Designing a nanobody against a Methylorubrum plasmid stabilization protein

The target is a plasmid stabilization system protein from Methylorubrum, or possibly one domain of it. The site is a mostly helical surface bordered by strands, and the binder is a 123-residue nanobody. All structures and binding changes here are a computer model's predictions, not observations.

Target sequence: MIVVFTAEAEADLERIGDFIAQDNPRRAVSFVTELVERCLRLAEFPEGFPLVPLYADSGVRRRSYSSYLIFYRVRGERIEILHVMSGVRDWKSLLFPD

Starting nanobody: QVQLVESGGGLVQAGGSLRLSCAASGSIALIFQTGWYRQAPGKERELVAAINLFRNTDYADSVKGRFTISRDNAKNTVYLQMNSLKPEDTAVYYCNFELWSSIGGKPAREDYWGKGTPVTVSS

Folding the sequences together gives this model.
Amino acid sequence: MIVVFTAEAEADLERIGDFIAQDNPRRAVSFVTELVERCLRLAEFPEGFPLVPLYADSGVRRRSYSSYLIFYRVRGERIEILHVMSGVRDWKSLLFPD
Amino acid sequence: QVQLVESGGGLVQAGGSLRLSCAASGSIALIFQTGWYRQAPGKERELVAAINLFRNTDYADSVKGRFTISRDNAKNTVYLQMNSLKPEDTAVYYCNFELWSSIGGKPAREDYWGKGTPVTVSS
């Protein structure tokens, strides 16, 4: 299994780091590193986290870490990290428009 | 297994410009930080410019305002635009990538260095 980050997921990580860095630049780096490591460890248990409720046919799965959600899907030998965002955001509209 | 290819070095007159490129290929999941270091004869290797995952940049004081670092994530490539070059900029320039591999199981960051590209600025 290989783990790949979409351009959207990279932008998400940048945004999270920027938000935290306003108050704590060192913690911004450490927290984003924690998120990335949790994404990479999905290779150990690719289907170990639930499909997004009401959108199971999409194949998108959701893992929580702290107040954040990691959205990913398994495509053959690849794990695609689709988005990483705060659970309080309207992620449904972003991931599943219409 | 990551390979780096540097280009763009050479000989230039003082006041001139050069653009360095360094492309990384192989099993790359995410680049944490990338940049350029230089080493002049008889001196220690020093940071020139770096750019991280958050697009934050860090420049040596001696190059601020003259050099610009940028990255293209789609191509896993870092660029250094060097303007208003001075003889003191003469050195071997090394690109560096700090990254996570896409091959799963061990989420440790890895550190890769280019072989170096010489830059000579004549007065």
């Amino acid at each position: 299994m290989i783990v790949v980050f979409t351009a959207e997921a990279e932008a998400d990580l940048e945004r999270i780091g920027d938000f935290i860095a306003q108050d704590n630049p060192r913690r911004a780096v450490s927290f984003v590193t924690e998120l990335v490591e949790r994404c990479l460890r999905l290779a150990e248990f690719p289907e170990g986290f639930p499909l997004v409720p009401l959108y199971a046919d999409s194949g998108v799965r959701r893992r929580s870490y702290s107040s954040y959600l990691i959205f990913y899907r398994v495509r053959g030998e690849r794990i695609e990290i689709l988005h990483v965002m705060s659970g309080v955001r309207d992620w449904k509209s972003l991931l599943f428009p219409d | 297994q990551v390979q780096l290819v540097e280009s763009g070095g050479g000989l230039v007159q003082a006041g001139g410009s050069l653009r360095l490129s360094c492309a990384a290929s192989g099993s790359i999941a995410l680049i944490f930080q990338t940049g350029w270091y230089r080493q002049a004869p008889g001196k220690e290797r020093e940071l020139v410019a770096a750019i991280n995952l958050f697009r934050n940049t860090d420049y040596a004081d001696s190059v601020k305002g003259r050099f610009t670092i940028s990255r293209d994530n789609a191509k896993n490539t870092v660029y250094l635009q060097m303007n208003s070059l001075k003889p003191e900029d003469t050195a071997v320039y090394y690109c560096n990538f700090e990254l996570w591999s896409s091959i799963g199981g061990k989420p440790a960051r890895e550190d890769y260095w280019g072989k170096g590209t010489p830059v000579t600025v004549s007065s």

Numbering runs sequentially along each chain, with no antibody scheme. Initially, the binder's CDR1 loop lies against the target's Phe5, Glu10, Val29 and Val36. CDR2 covers the area around Glu14 and Val32, while CDR3 reaches from Thr33 through Arg41 to Met1 and Val3. Each step edits the working design, the best so far, and is compared with it.

1. Binder Asp111, in CDR3, makes no lasting contact with the target. Does removing its charge with D111N matter? Result: The edit is predicted to boost binding and is kept. Asn111 also stays clear of the target, but binder Arg109 gains a hydrogen bond to target Thr33. The effect may be indirect, perhaps because losing a negative charge suits this glutamate-rich site.

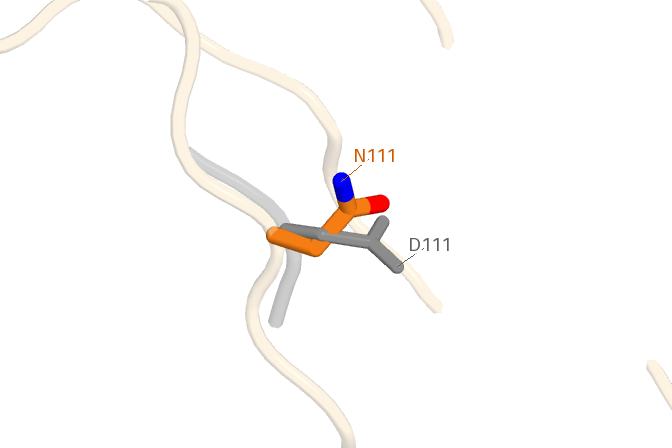
D111N, with no target residue near enough to draw; close-ups show the old side chain in gray, the new in orange and target residues in blue. The close-ups each come from a single predicted structure, whose polar contacts are dashed; some don't hold up in repeat predictions, and the text doesn't count them.

2. Binder Ala29 in CDR1 rests against target Phe5. In CDR3, Lys106 grazes target Leu40 and Arg109 hydrogen-bonds to Thr33. How do A29Y, K106R and R109K fare together? Result: The variant ranks far worse, and the model cannot place it reliably. Tyrosine might crowd the space beside Phe5, but no edit can be singled out.

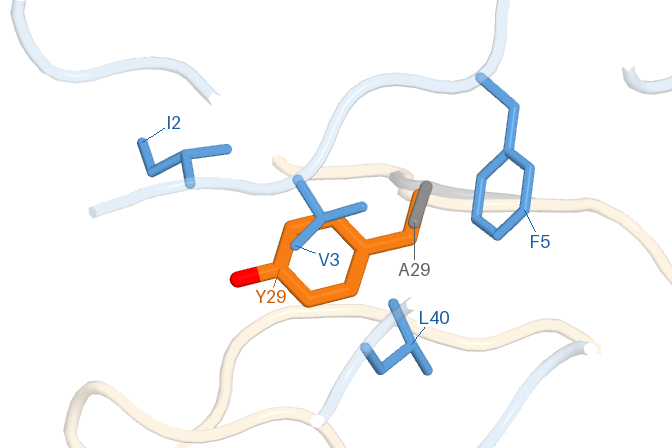
A29Y near target Ile2, Val3, Phe5 and Leu40.

3. Binder Phe54 in CDR2 contacts target Glu14, Gly17, Ala28, Val29 and Val32. In CDR3, Trp100 lies against target Thr33, Val36 and Leu40, which Ser101 also brushes. What comes of F54Y, W100F and S101R? Result: Predicted affinity is much lower, with no dependable binding geometry. Altering two aromatic contacts at once may disrupt the fit, though the added arginine could contribute.

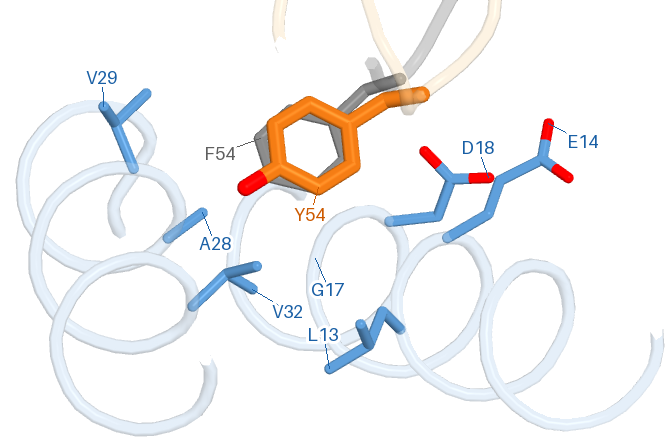
F54Y among target Leu13, Glu14, Gly17, Asp18, Ala28, Val29 and Val32.

4. F54H changes that same binder phenylalanine. G104V replaces a CDR3 glycine whose backbone bonds to that of target Met1, and R109L removes the hydrogen-bond partner of target Thr33. Does the combination help? Result: It underperforms badly in silico, leaving the binder's placement uncertain. A more polar ring, a stiffer loop or a lost bond could each be responsible.

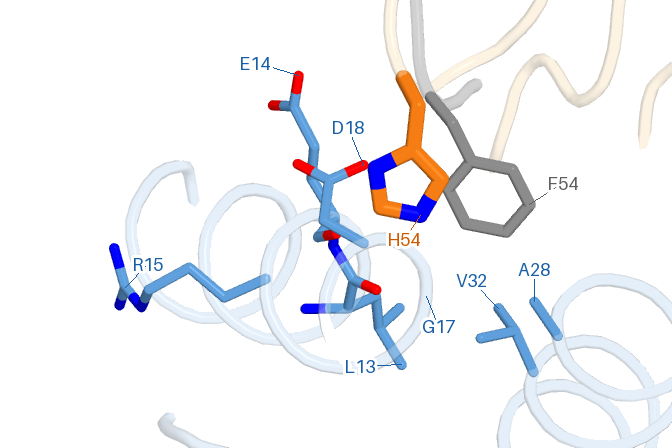
F54H laid onto the earlier design's pose, near target Leu13, Glu14, Asp18, Ala28 and Val32.

5. Binder Ala29 touches target Phe5. In CDR3, Gly105 skims target Leu40, Ala43 and Glu44, and Pro107 sits against Glu37 and Arg41. What do the branched side chains of A29T, G105I and P107I do? Result: They are predicted to diminish binding sharply, and no trustworthy complex emerges. Replacing both glycine and proline may reshape CDR3, although the edits cannot be separated.

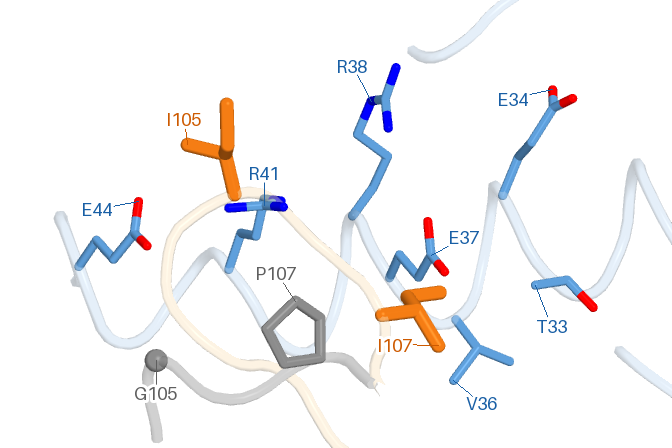
P107I and G105I laid onto the earlier design's pose, near target Val36, Glu37, Arg41 and Glu44.

6. A29S adds a hydroxyl to the binder alanine beside target Phe5. How does this single edit do? Result: It ranks worse. Ser29 hydrogen-bonds to the backbone of target Val3, and binder Ser102 gains contact with Leu40. However, the backbone bonds from CDR3 to target Val3 and Met1 disappear, as does the Arg109 bond to Thr33. The gains apparently fail to repay the losses.

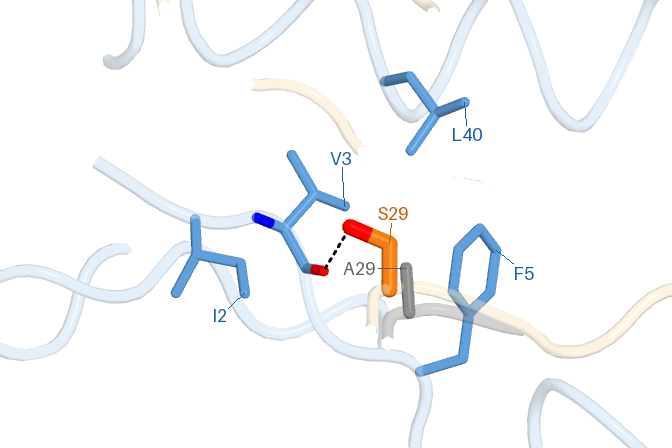
A29S beside target Ile2, Val3, Phe5 and Leu40.

7. Binder Phe54 spans target Glu14, Gly17, Ala28, Val29 and Val32. Is F54I, which trades the ring for a branched nonpolar chain, an improvement? Result: Predicted affinity is lower. Ile54 reaches the same residues, but contacts shift elsewhere: binder Arg109 gains a salt bridge to target Glu37, while Ala29 leaves Phe5 and Ser102 loses its bond to Val3. A flat ring probably fits this patch better.

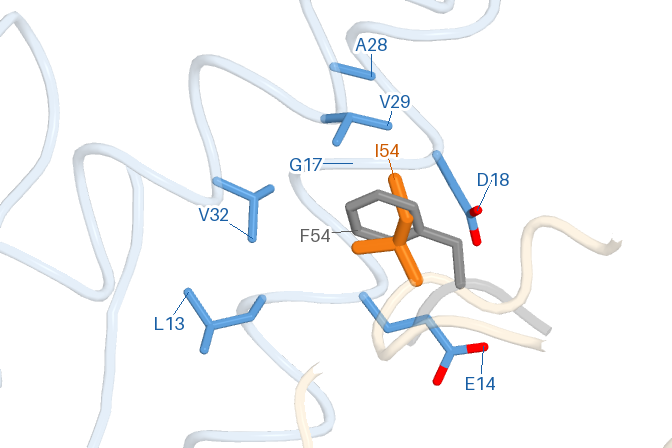
F54I facing target Glu14, Gly17, Ala28, Val29 and Val32.

8. Binder Leu53, in CDR2, only just reaches target Glu10, Glu14 and Val32. What happens with the larger side chain of L53F? Result: This variant outperforms the working design in silico and replaces it. Phe53 settles against all three residues and Leu13, probably filling space that leucine leaves open. Binder Ser102 now touches target Leu40 and bonds to its backbone, while binder Phe32, Phe54 and Trp100 lose contact with Val29, Glu14 and Leu40, respectively.

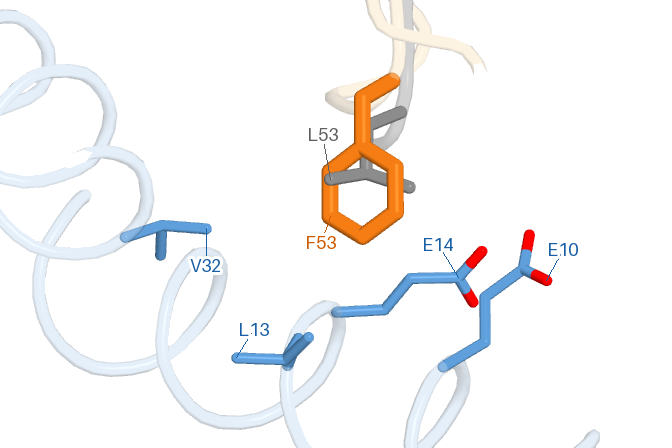
L53F with target Glu10, Leu13, Glu14 and Val32.

9. Binder Leu30, in CDR1, nestles against target Phe5, Glu10 and Val36. How does the site respond to L30D? Result: The design ranks far worse, and the model finds no convincing way to dock it. Aspartate probably fails to replace the hydrophobic contact, and its charge may repel Glu10.

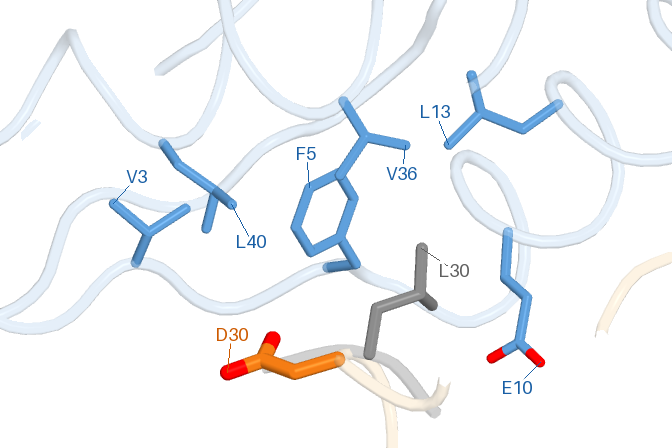
L30D laid onto the earlier design's pose, near target Phe5, Glu10, Leu13 and Val36.

10. Binder Arg55, in CDR2, forms a salt bridge with target Glu14. What follows when R55G removes the side chain? Result: The edit is predicted to diminish binding. Gly55 makes no persistent contact, and binder Trp100 loses target Thr33. Losing positive charge near an acidic patch, or loosening the loop, could explain the drop.

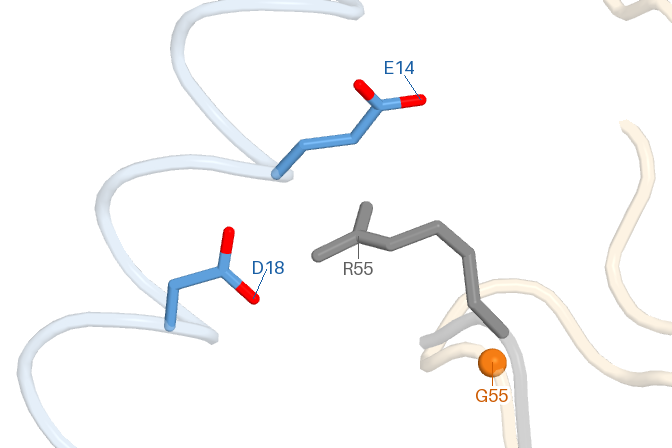
R55G near target Glu14 and Asp18.

11. With Phe53 beside it, binder Phe54 rests on target Ala28, Val29 and Val32. What does F54H do alone? Result: Predicted affinity falls steeply. His54 leaves those residues to hydrogen-bond with target Asp18, and binder Phe53 loses Glu10 and Leu13. A polar bond seems a poor exchange for covering the nonpolar patch, even with some contacts regained elsewhere.

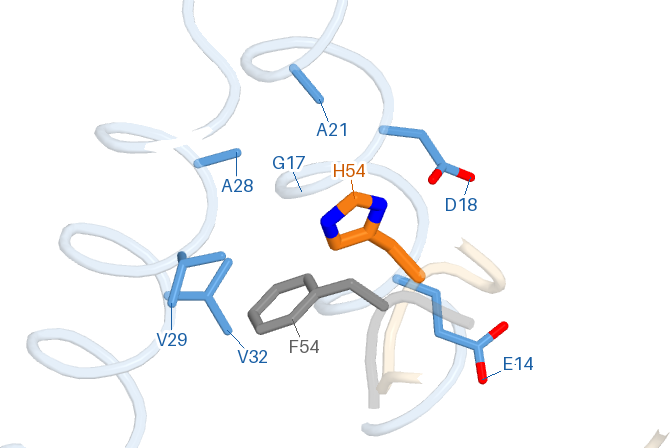
F54H with target Asp18, Ala28, Val29 and Val32.

12. F54Y keeps the binder's six-membered ring over target Ala28, Val29 and Val32 and adds a hydroxyl. Does so small an addition matter? Result: The variant underperforms by a wide margin in silico. Tyr54 retains both valines and bonds to the backbone of Val29, but no longer touches Ala28. The hydroxyl may be awkward to accommodate, though the contacts do not fully explain so large a loss.

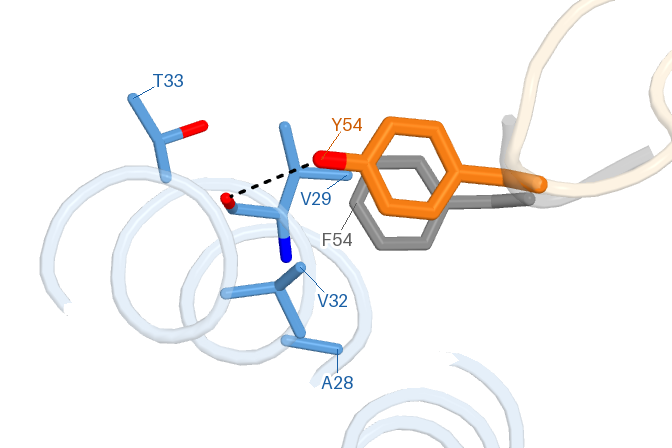
F54Y against target Ala28, Val29, Val32 and Thr33.

13. Binder Arg55 pairs with target Glu14. How does R55K, which keeps the positive charge, compare? Result: It ranks about the same, so arginine stays. Lys55 forms no stable contact, suggesting that this particular salt bridge is dispensable. Taken with step 10, the benefit may lie in nearby positive charge or in a backbone less flexible than glycine's.

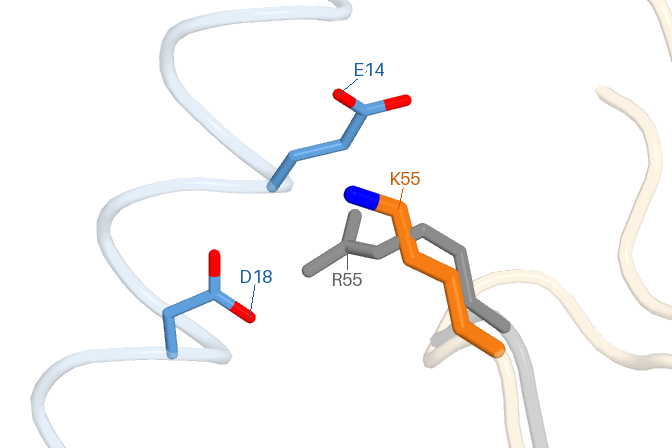
R55K near target Glu14 and Asp18.

14. Binder Gly105 lightly touches target Leu40, Arg41, Ala43 and Glu44. What is the effect of stiffening CDR3 with G105P? Result: It is predicted to diminish binding greatly. Pro105 has no consistent target contact, and binder Ser102 loses both its packing and its hydrogen bond at target Leu40. The loop probably needs a backbone shape that glycine allows and proline does not.

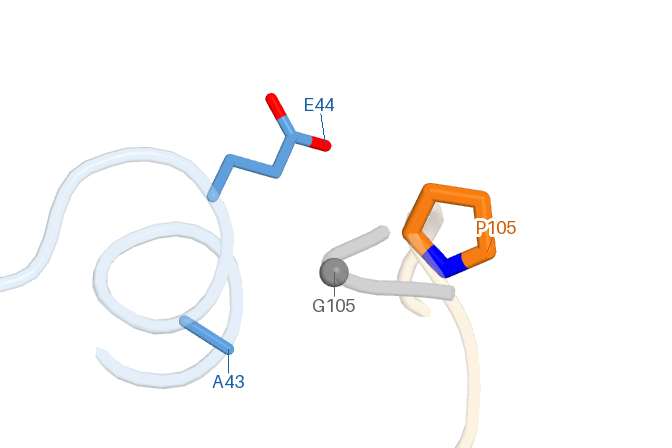
G105P near target Ala43 and Glu44.

15. Binder Thr34, in CDR1, has no regular partner on the target. Does trimming a methyl group with T34S change anything? Result: Predicted affinity is essentially unchanged, and threonine is retained. Ser34 likewise stays away from the target, so the methyl appears to matter little.

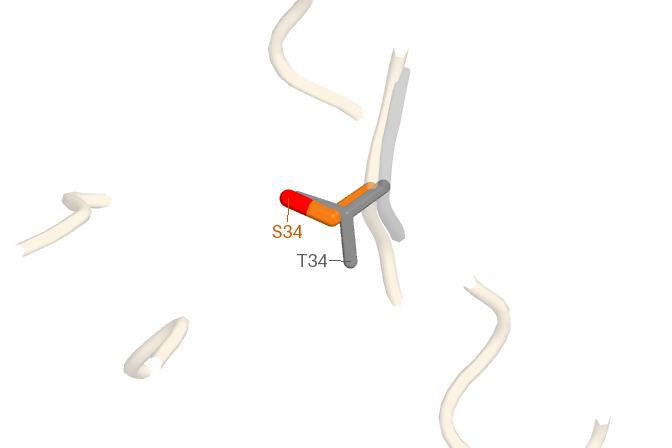
T34S, with no target residue close enough to draw.

16. Binder Ala29 touches target Phe5, Asp58 in CDR2 has no lasting target contact, and Ser101 brushes target Leu40. How do A29S, D58N and S101E fare together? Result: The variant ranks better and becomes the working design. Ser29 bonds to the backbone of target Val3, Asn58 stays out of contact, and Glu101 still only grazes Leu40. Binder Ser102 gains contact with Val3, while Phe53 loses Glu10 and Trp100 loses Thr33. A29S alone ranks worse in step 6, before L53F, so context may matter, and no single edit can take the credit.

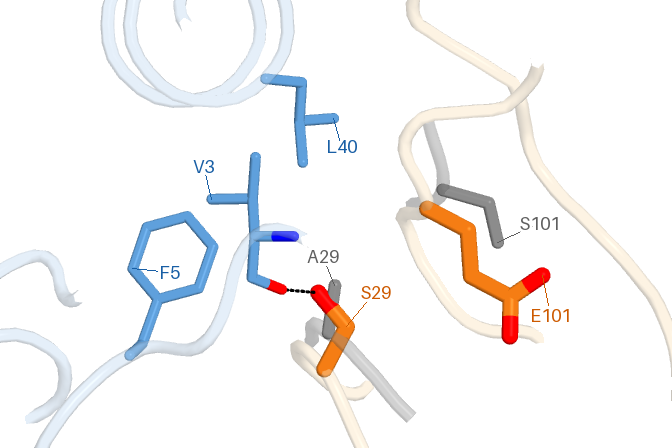
A29S and S101E with target Val3, Phe5 and Leu40.

The best design overall carries A29S, L53F, D58N, S101E and D111N. It ranks far better than the start, and its interface is predicted with confidence.

Final nanobody: QVQLVESGGGLVQAGGSLRLSCAASGSISLIFQTGWYRQAPGKERELVAAINFFRNTNYADSVKGRFTISRDNAKNTVYLQMNSLKPEDTAVYYCNFELWESIGGKPARENYWGKGTPVTVSS

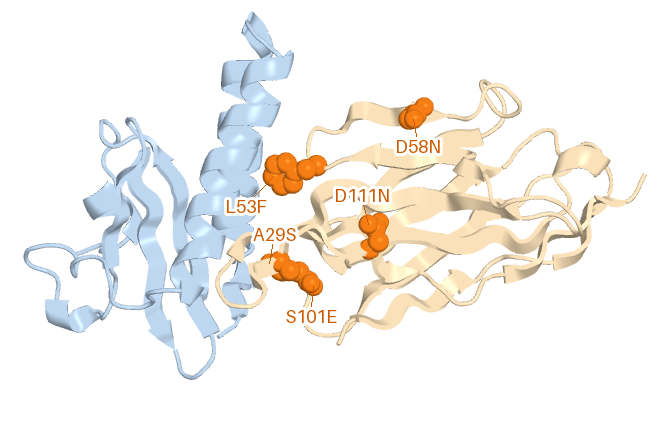
The final complex, with the target pale blue, the binder pale orange and side chains that differ from the start as orange spheres.

Against this target, the predictions favor a nonpolar core: binder Leu30 against target Phe5 and Val36, Phe53 against Leu13 and Val32, and Phe54 against Val29 and Val32. Binder Trp100 covers target Val36 and Leu40, and Pro107 meets Glu37, Leu40 and Arg41, though neither is tested alone.

Polar contacts surround that core. Binder Ser29 and Ser102 bond to the target backbone at Val3 and Leu40, and framework Asn73 bonds to Glu10 and Glu14. Position 55 suits arginine or lysine, with Arg55 pairing with target Asp18 in the final model. Away from the interface, asparagine is preferred to aspartate at binder position 111.

The predictions argue against aspartate at binder position 30, glycine at 55, proline at 105, and histidine, tyrosine or isoleucine at 54. Above all, they favor keeping the target's nonpolar patch covered over trading that coverage for a new hydrogen bond.